# Mutants of a minibinder against archaeal translation initiation factor 5A

The binder covered a surface of archaeal translation initiation factor 5A formed mainly by β-strands and edged by loops. Lysine, asparagine and other polar side chains lay there among a few hydrophobic ones.

Target sequence: MPTKRTEIRNLDQGDYIMMDEEPCKITKMQVSSPGKHGSAKANITAEGLFDGKKRNMINPVDTKVDVPIVERKDGQVISISGTTVQLMDMETYDTFEVKVTDESKLDKLTEGEETTYMEAVDKKKII

Starting binder, 63 residues: EYYYYVIDEDNAELLREFMDFLKESPEFRALMEEEGIEDPEAFFNWLYDNGIFDEAFEAWMAQ

All structures were predicted, and each effect below reflects a computed assessment of the interface rather than a measurement. Each mutant was built from and compared with the best design so far, called the reference.

## 1. F57S

Binder Phe57, in helix 4, lay against target Gln30, Ser32, Lys41, Asn43 and Ile58. With serine there, predicted binding was weaker. The mutant could not be placed reliably, probably because serine is too small to cover the surface under the ring.

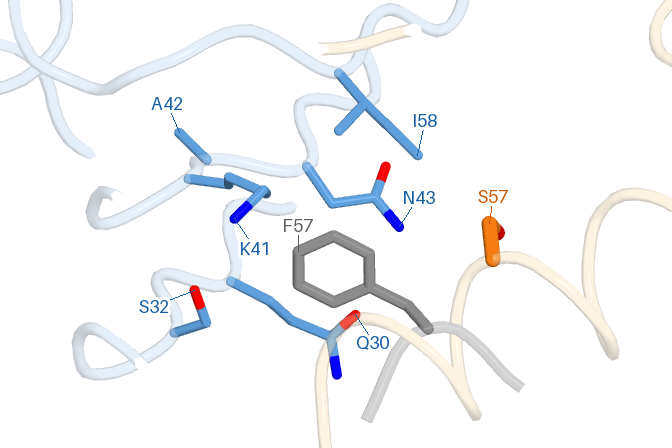
F57S near target Gln30, Lys41, Asn43 and Ile58, with the old side chain gray, the new one orange and target residues blue. Only one of the repeated predictions is pictured each time, with dashes for its possible hydrogen bonds; the text counts only contacts that most of the models share.

## 2. Y4D and Y5F

In the binder's N-terminal loop, Tyr4 touched target Lys53 and formed backbone hydrogen bonds with Lys54 and Asn56. Binder Tyr5 hydrogen-bonded to target Asn56 and touched Ile58. The double mutant ranked higher and became the reference. Asp4 kept the backbone pairing and added a salt bridge to Lys53, while Phe5 rested on Asn56 without a hydrogen bond. An acid plausibly suited this basic strand, although neither mutation was tested alone.

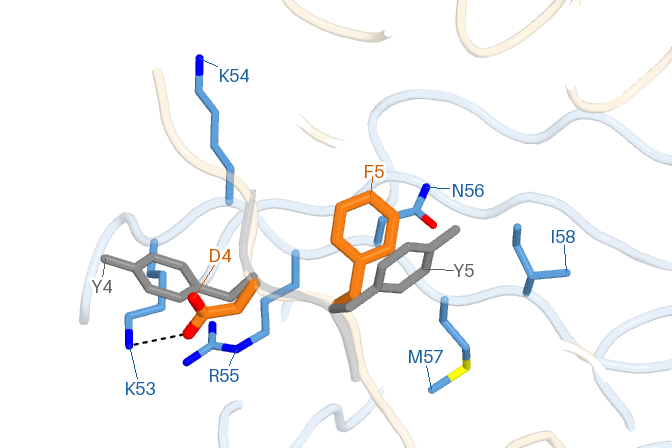
Y4D and Y5F beside target Lys53 through Ile58.

## 3. W60H

Binder Trp60, in helix 4, leaned on target His37 and hydrogen-bonded to it. Histidine made a poorer predicted binder. Only a backbone hydrogen bond joined it to His37, suggesting that the larger indole had supplied useful packing.

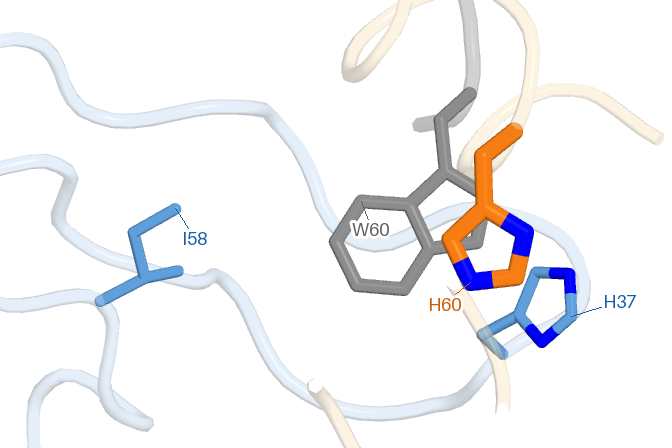
W60H with target His37 and Ile58.

## 4. E1L and F18L

Binder Glu1 formed a salt bridge with target Lys54, and Phe18, in helix 1, contacted target Ile58. Predicted affinity decreased when both became leucine. Leu1 found no steady partner and Leu18 only grazed Ile58, so either lost charge pairing or reduced packing could have been responsible.

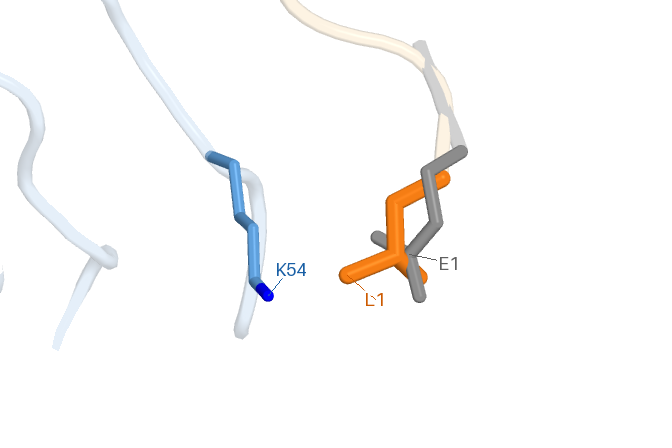
E1L beside target Lys54.

## 5. Y48L

Binder Tyr48, in helix 3, hydrogen-bonded to target Thr45 and Asn56 and lay against the latter. Leucine gave stronger predicted binding and was carried forward. It still packed against Asn56 but made neither hydrogen bond. Those bonds were apparently dispensable, though the contacts did not explain the gain.

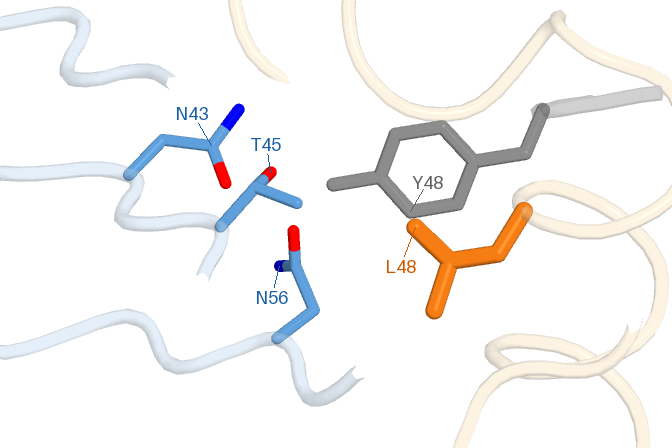
Y48L with target Asn43, Thr45 and Asn56.

## 6. F57H

Histidine replaced binder Phe57, which still spanned target Gln30, Ser32, Lys41, Asn43 and Ile58. The mutant ranked far lower. His57 reached only Ile58, suggesting that a smaller, more polar ring could not stand in for the phenyl group.

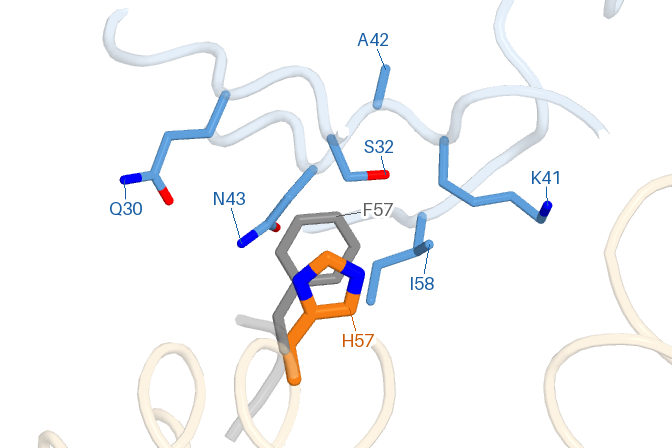
F57H among target Gln30, Ser32, Lys41, Asn43 and Ile58.

## 7. L14W

Binder Leu14, in helix 1, sat against target Lys41, Asn59 and Pro60. Predicted affinity decreased sharply with tryptophan. No dependable binding arrangement emerged, perhaps because the indole was too bulky for this space.

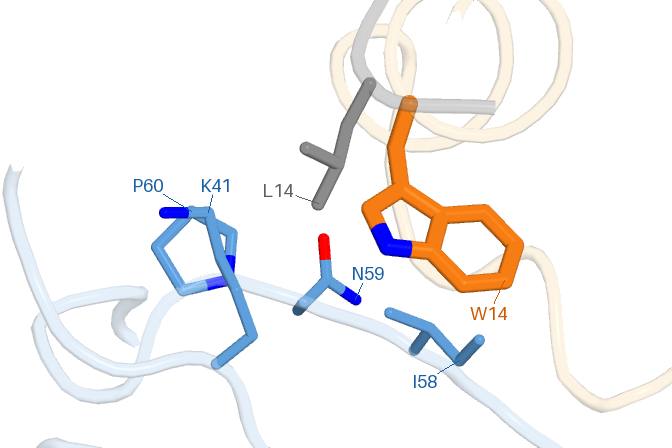
L14W superimposed on the reference pose, with target Lys41, Ile58, Asn59 and Pro60.

## 8. N11D

Binder Asn11, in helix 1, hydrogen-bonded to the backbone of target Ile58 and touched Asn59. The aspartate mutant was a much poorer predicted binder, and its position on the target was uncertain. Aspartate has nearly the same shape but lacks the amide NH2, so the loss of a hydrogen-bond donor was a likely cause.

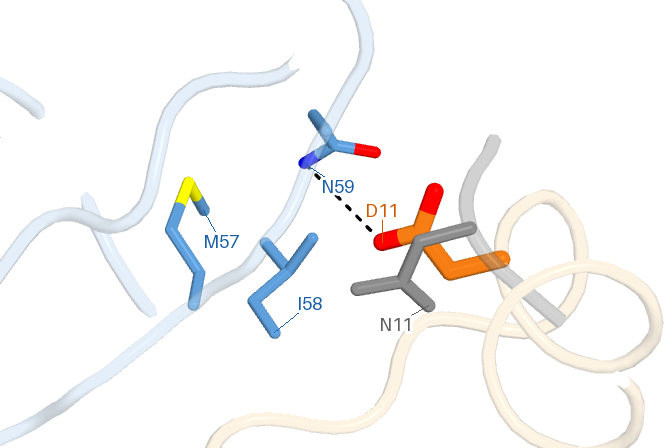
N11D beside target Met57, Ile58 and Asn59.

## 9. E1A and L48V

In this reference, binder Glu1 only brushed target Lys54, while binder Leu48 rested on target Asn56. Together, the mutations were expected to hurt badly. The complex could not be modelled with confidence. The shorter, β-branched valine may have fitted helix 3 poorly, but its effect could not be separated from removal of the Glu1 charge.

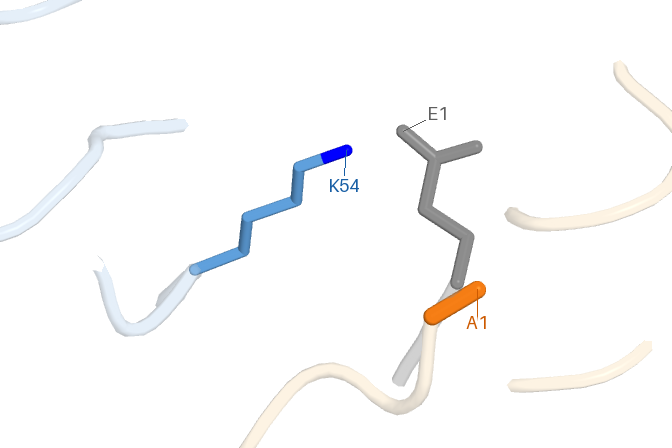
E1A beside target Lys54.

## 10. L48Q

Glutamine replaced binder Leu48, whose target partner was Asn56. Predicted binding was essentially unchanged, and the reference kept leucine. Gln48 made only glancing contact with target Thr45 and Asn56, implying that close hydrophobic packing was not essential here.

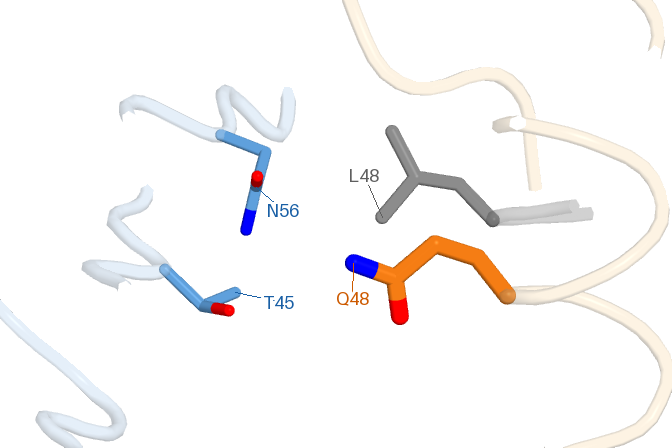
L48Q with target Thr45 and Asn56.

## 11. Y3N

Binder Tyr3, in the N-terminal loop, lay along target Lys54. The asparagine mutant ranked lower. Asn3 still touched Lys54, and binder Phe5 gained contact with target Met57, so the contacts offered no clear explanation. A broad ring may simply have covered the lysine's aliphatic stem better.

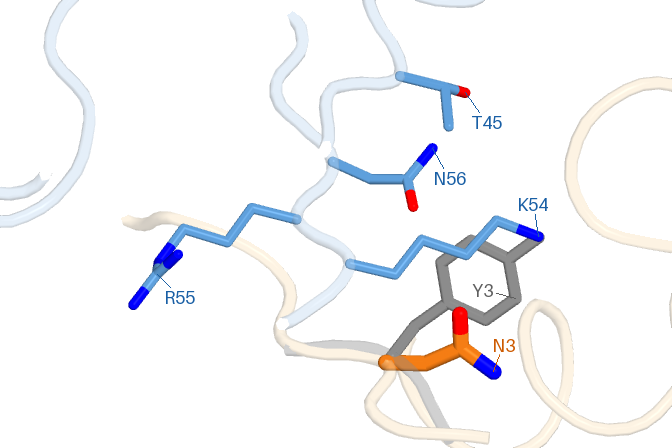
Y3N near target Thr45, Lys54, Arg55 and Asn56.

## 12. N11W

Tryptophan replaced binder Asn11, which bonded to the backbone of target Ile58 and contacted Asn59. Predicted binding was far weaker, with no reliable placement of the binder. Taken with N11D, this suggested that the position needed a compact, neutral hydrogen-bonding group.

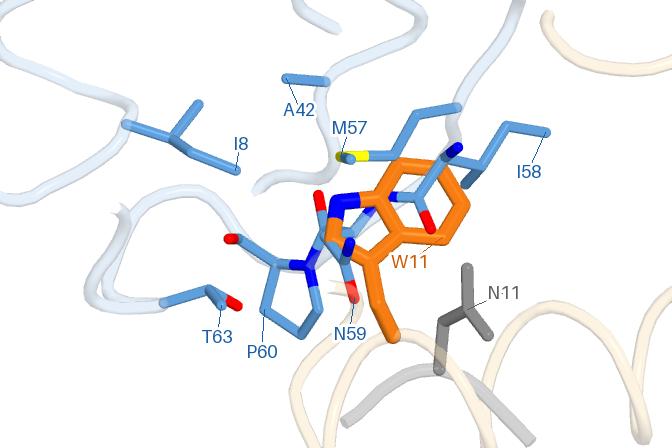
N11W superimposed on the reference pose, with target Met57, Ile58, Asn59, Pro60 and Thr63.

## 13. F5L and F57L

Binder Phe5 touched target Asn56 and Ile58, while binder Phe57 covered target Gln30, Ser32, Lys41, Asn43 and Ile58. Leucine at both positions greatly decreased predicted affinity. Leu5 retained only Asn56, and Leu57 only Asn43 and Ile58. Binder Phe18 and Phe53 also lost Ile58, although Leu14 gained it. Removing both rings probably loosened the hydrophobic cluster around that residue.

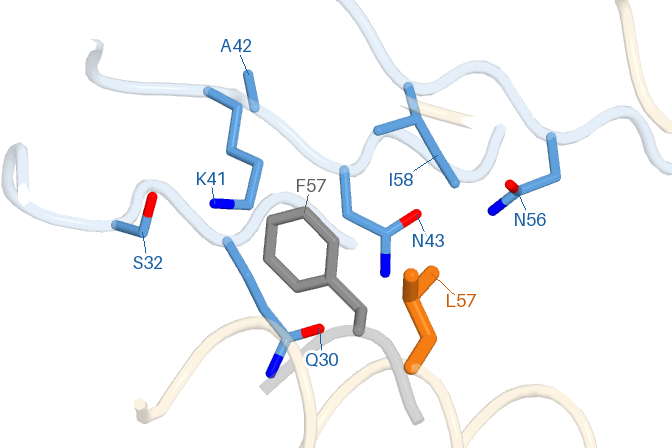
F57L among target Gln30, Lys41, Asn43, Asn56 and Ile58.

## 14. L15V

Binder Leu15, in helix 1, scarcely reached target Ile58. The valine mutant was a better predicted binder and became the reference. Despite being smaller, Val15 packed against Ile58, as binder Leu14 now did too. Binder Phe5 gained target Met57, while Val6, Asn11 and Phe57 gave up some packing. The shorter side chain may have let helix 1 settle more snugly over Ile58.

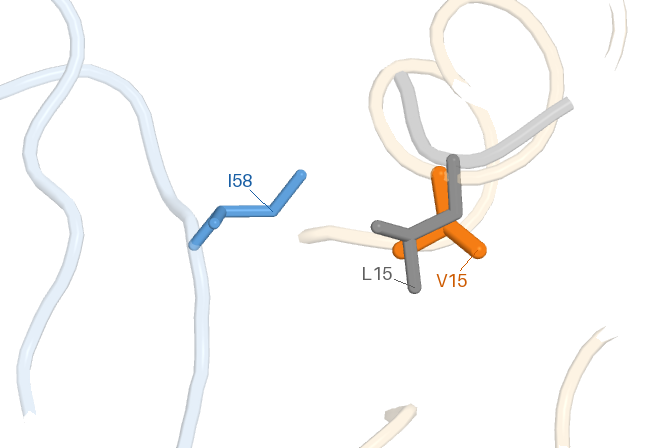
L15V beside target Ile58.

## 15. L48M and Q63R

Binder Leu48 contacted target Asn56, whereas the binder's C-terminal Gln63 had no consistent partner. This pair of mutations was expected to hurt. Met48 stayed on Asn56, and Arg63 gained packing and a backbone hydrogen bond with target His37, so the contacts did not account for the decline. Methionine's flexibility or added positive charge near a basic surface might have contributed.

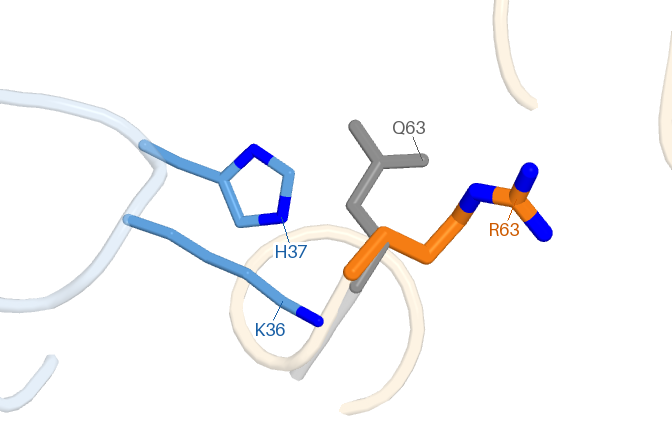
Q63R near target Lys36 and His37.

## 16. D4Y and F57L

Binder Asp4 formed a salt bridge with target Lys53, and binder Phe57 touched target Gln30, Lys41, Asn43 and Ile58. The double mutant ranked much lower. Tyr4 kept the backbone pairing but traded the salt bridge for hydrogen bonds to target Asp20 and Arg55. Leu57 lost Gln30 and Lys41, and binder Val15 came off Ile58. Reduced coverage at position 57 was consistent with earlier mutants, but either mutation could have contributed.

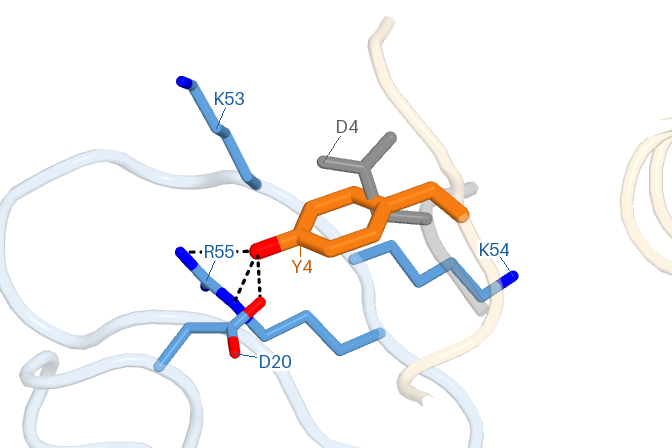
D4Y with target Asp20, Lys53, Lys54 and Arg55.

## 17. L14S and F57I

Binder Leu14 and Phe57 both contacted target Lys41 and Ile58; the leucine also reached Asn59, and the phenylalanine Gln30 and Asn43. With serine and isoleucine in their places, predicted binding was much weaker. Ser14 retained only Lys41, and Ile57 only Asn43 and Ile58. Binder Val15 and Phe53 also lost Ile58. A new salt bridge from binder Glu17 to target Lys41 apparently could not offset the thinner hydrophobic packing.

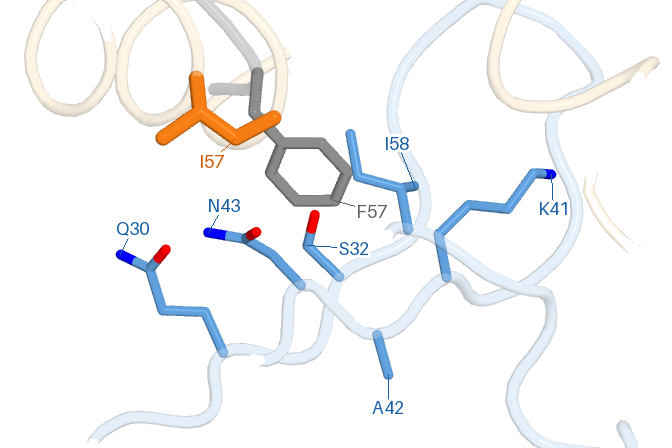
F57I among target Gln30, Ser32, Lys41, Asn43 and Ile58.

## The final design and the target's preferences

The best design carried Y4D, Y5F, L15V and Y48L. It ranked far higher than the starting binder, and its interface was predicted with confidence.

Final sequence: EYYDFVIDEDNAELVREFMDFLKESPEFRALMEEEGIEDPEAFFNWLLDNGIFDEAFEAWMAQ

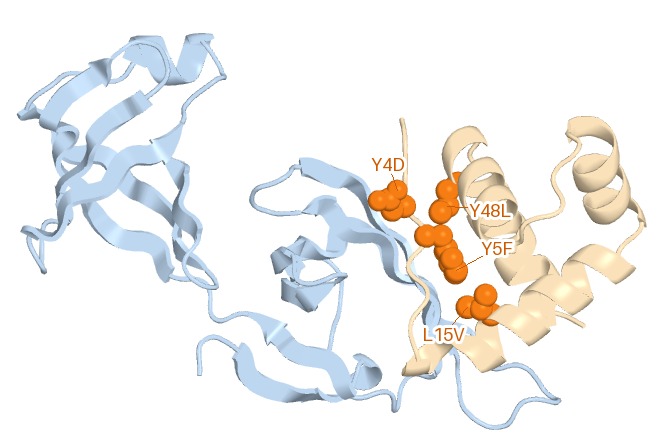
The final complex, with the target pale blue, the binder pale orange and side chains that differ from the start as orange spheres.

The predictions favored a hydrophobic cluster around target Ile58, built from binder Phe5, Leu14, Val15, Phe18, Phe53 and Phe57. At position 57 they preferred a phenyl ring broad enough to reach target Gln30 and Lys41 as well. Helix 1 called for closely matched sizes, with leucine at 14, valine at 15 and a small neutral amide at 11 to bond with the target backbone.

Along the target's basic strand, the preferred binder paired its backbone through positions 4 and 6 and presented Glu1, Tyr3 and Asp4 to target Lys53 and Lys54, although neither acid was tested alone. Binder position 48, facing target Asn56, did better with leucine than tyrosine and tolerated glutamine. At position 60, tryptophan was preferred to histidine.

The predictions argued against smaller or more polar residues at binder position 57, an acid or a bulky ring at 11, tryptophan at 14 and asparagine at 3. New polar contacts did not rescue mutants that had lost packing around target Ile58.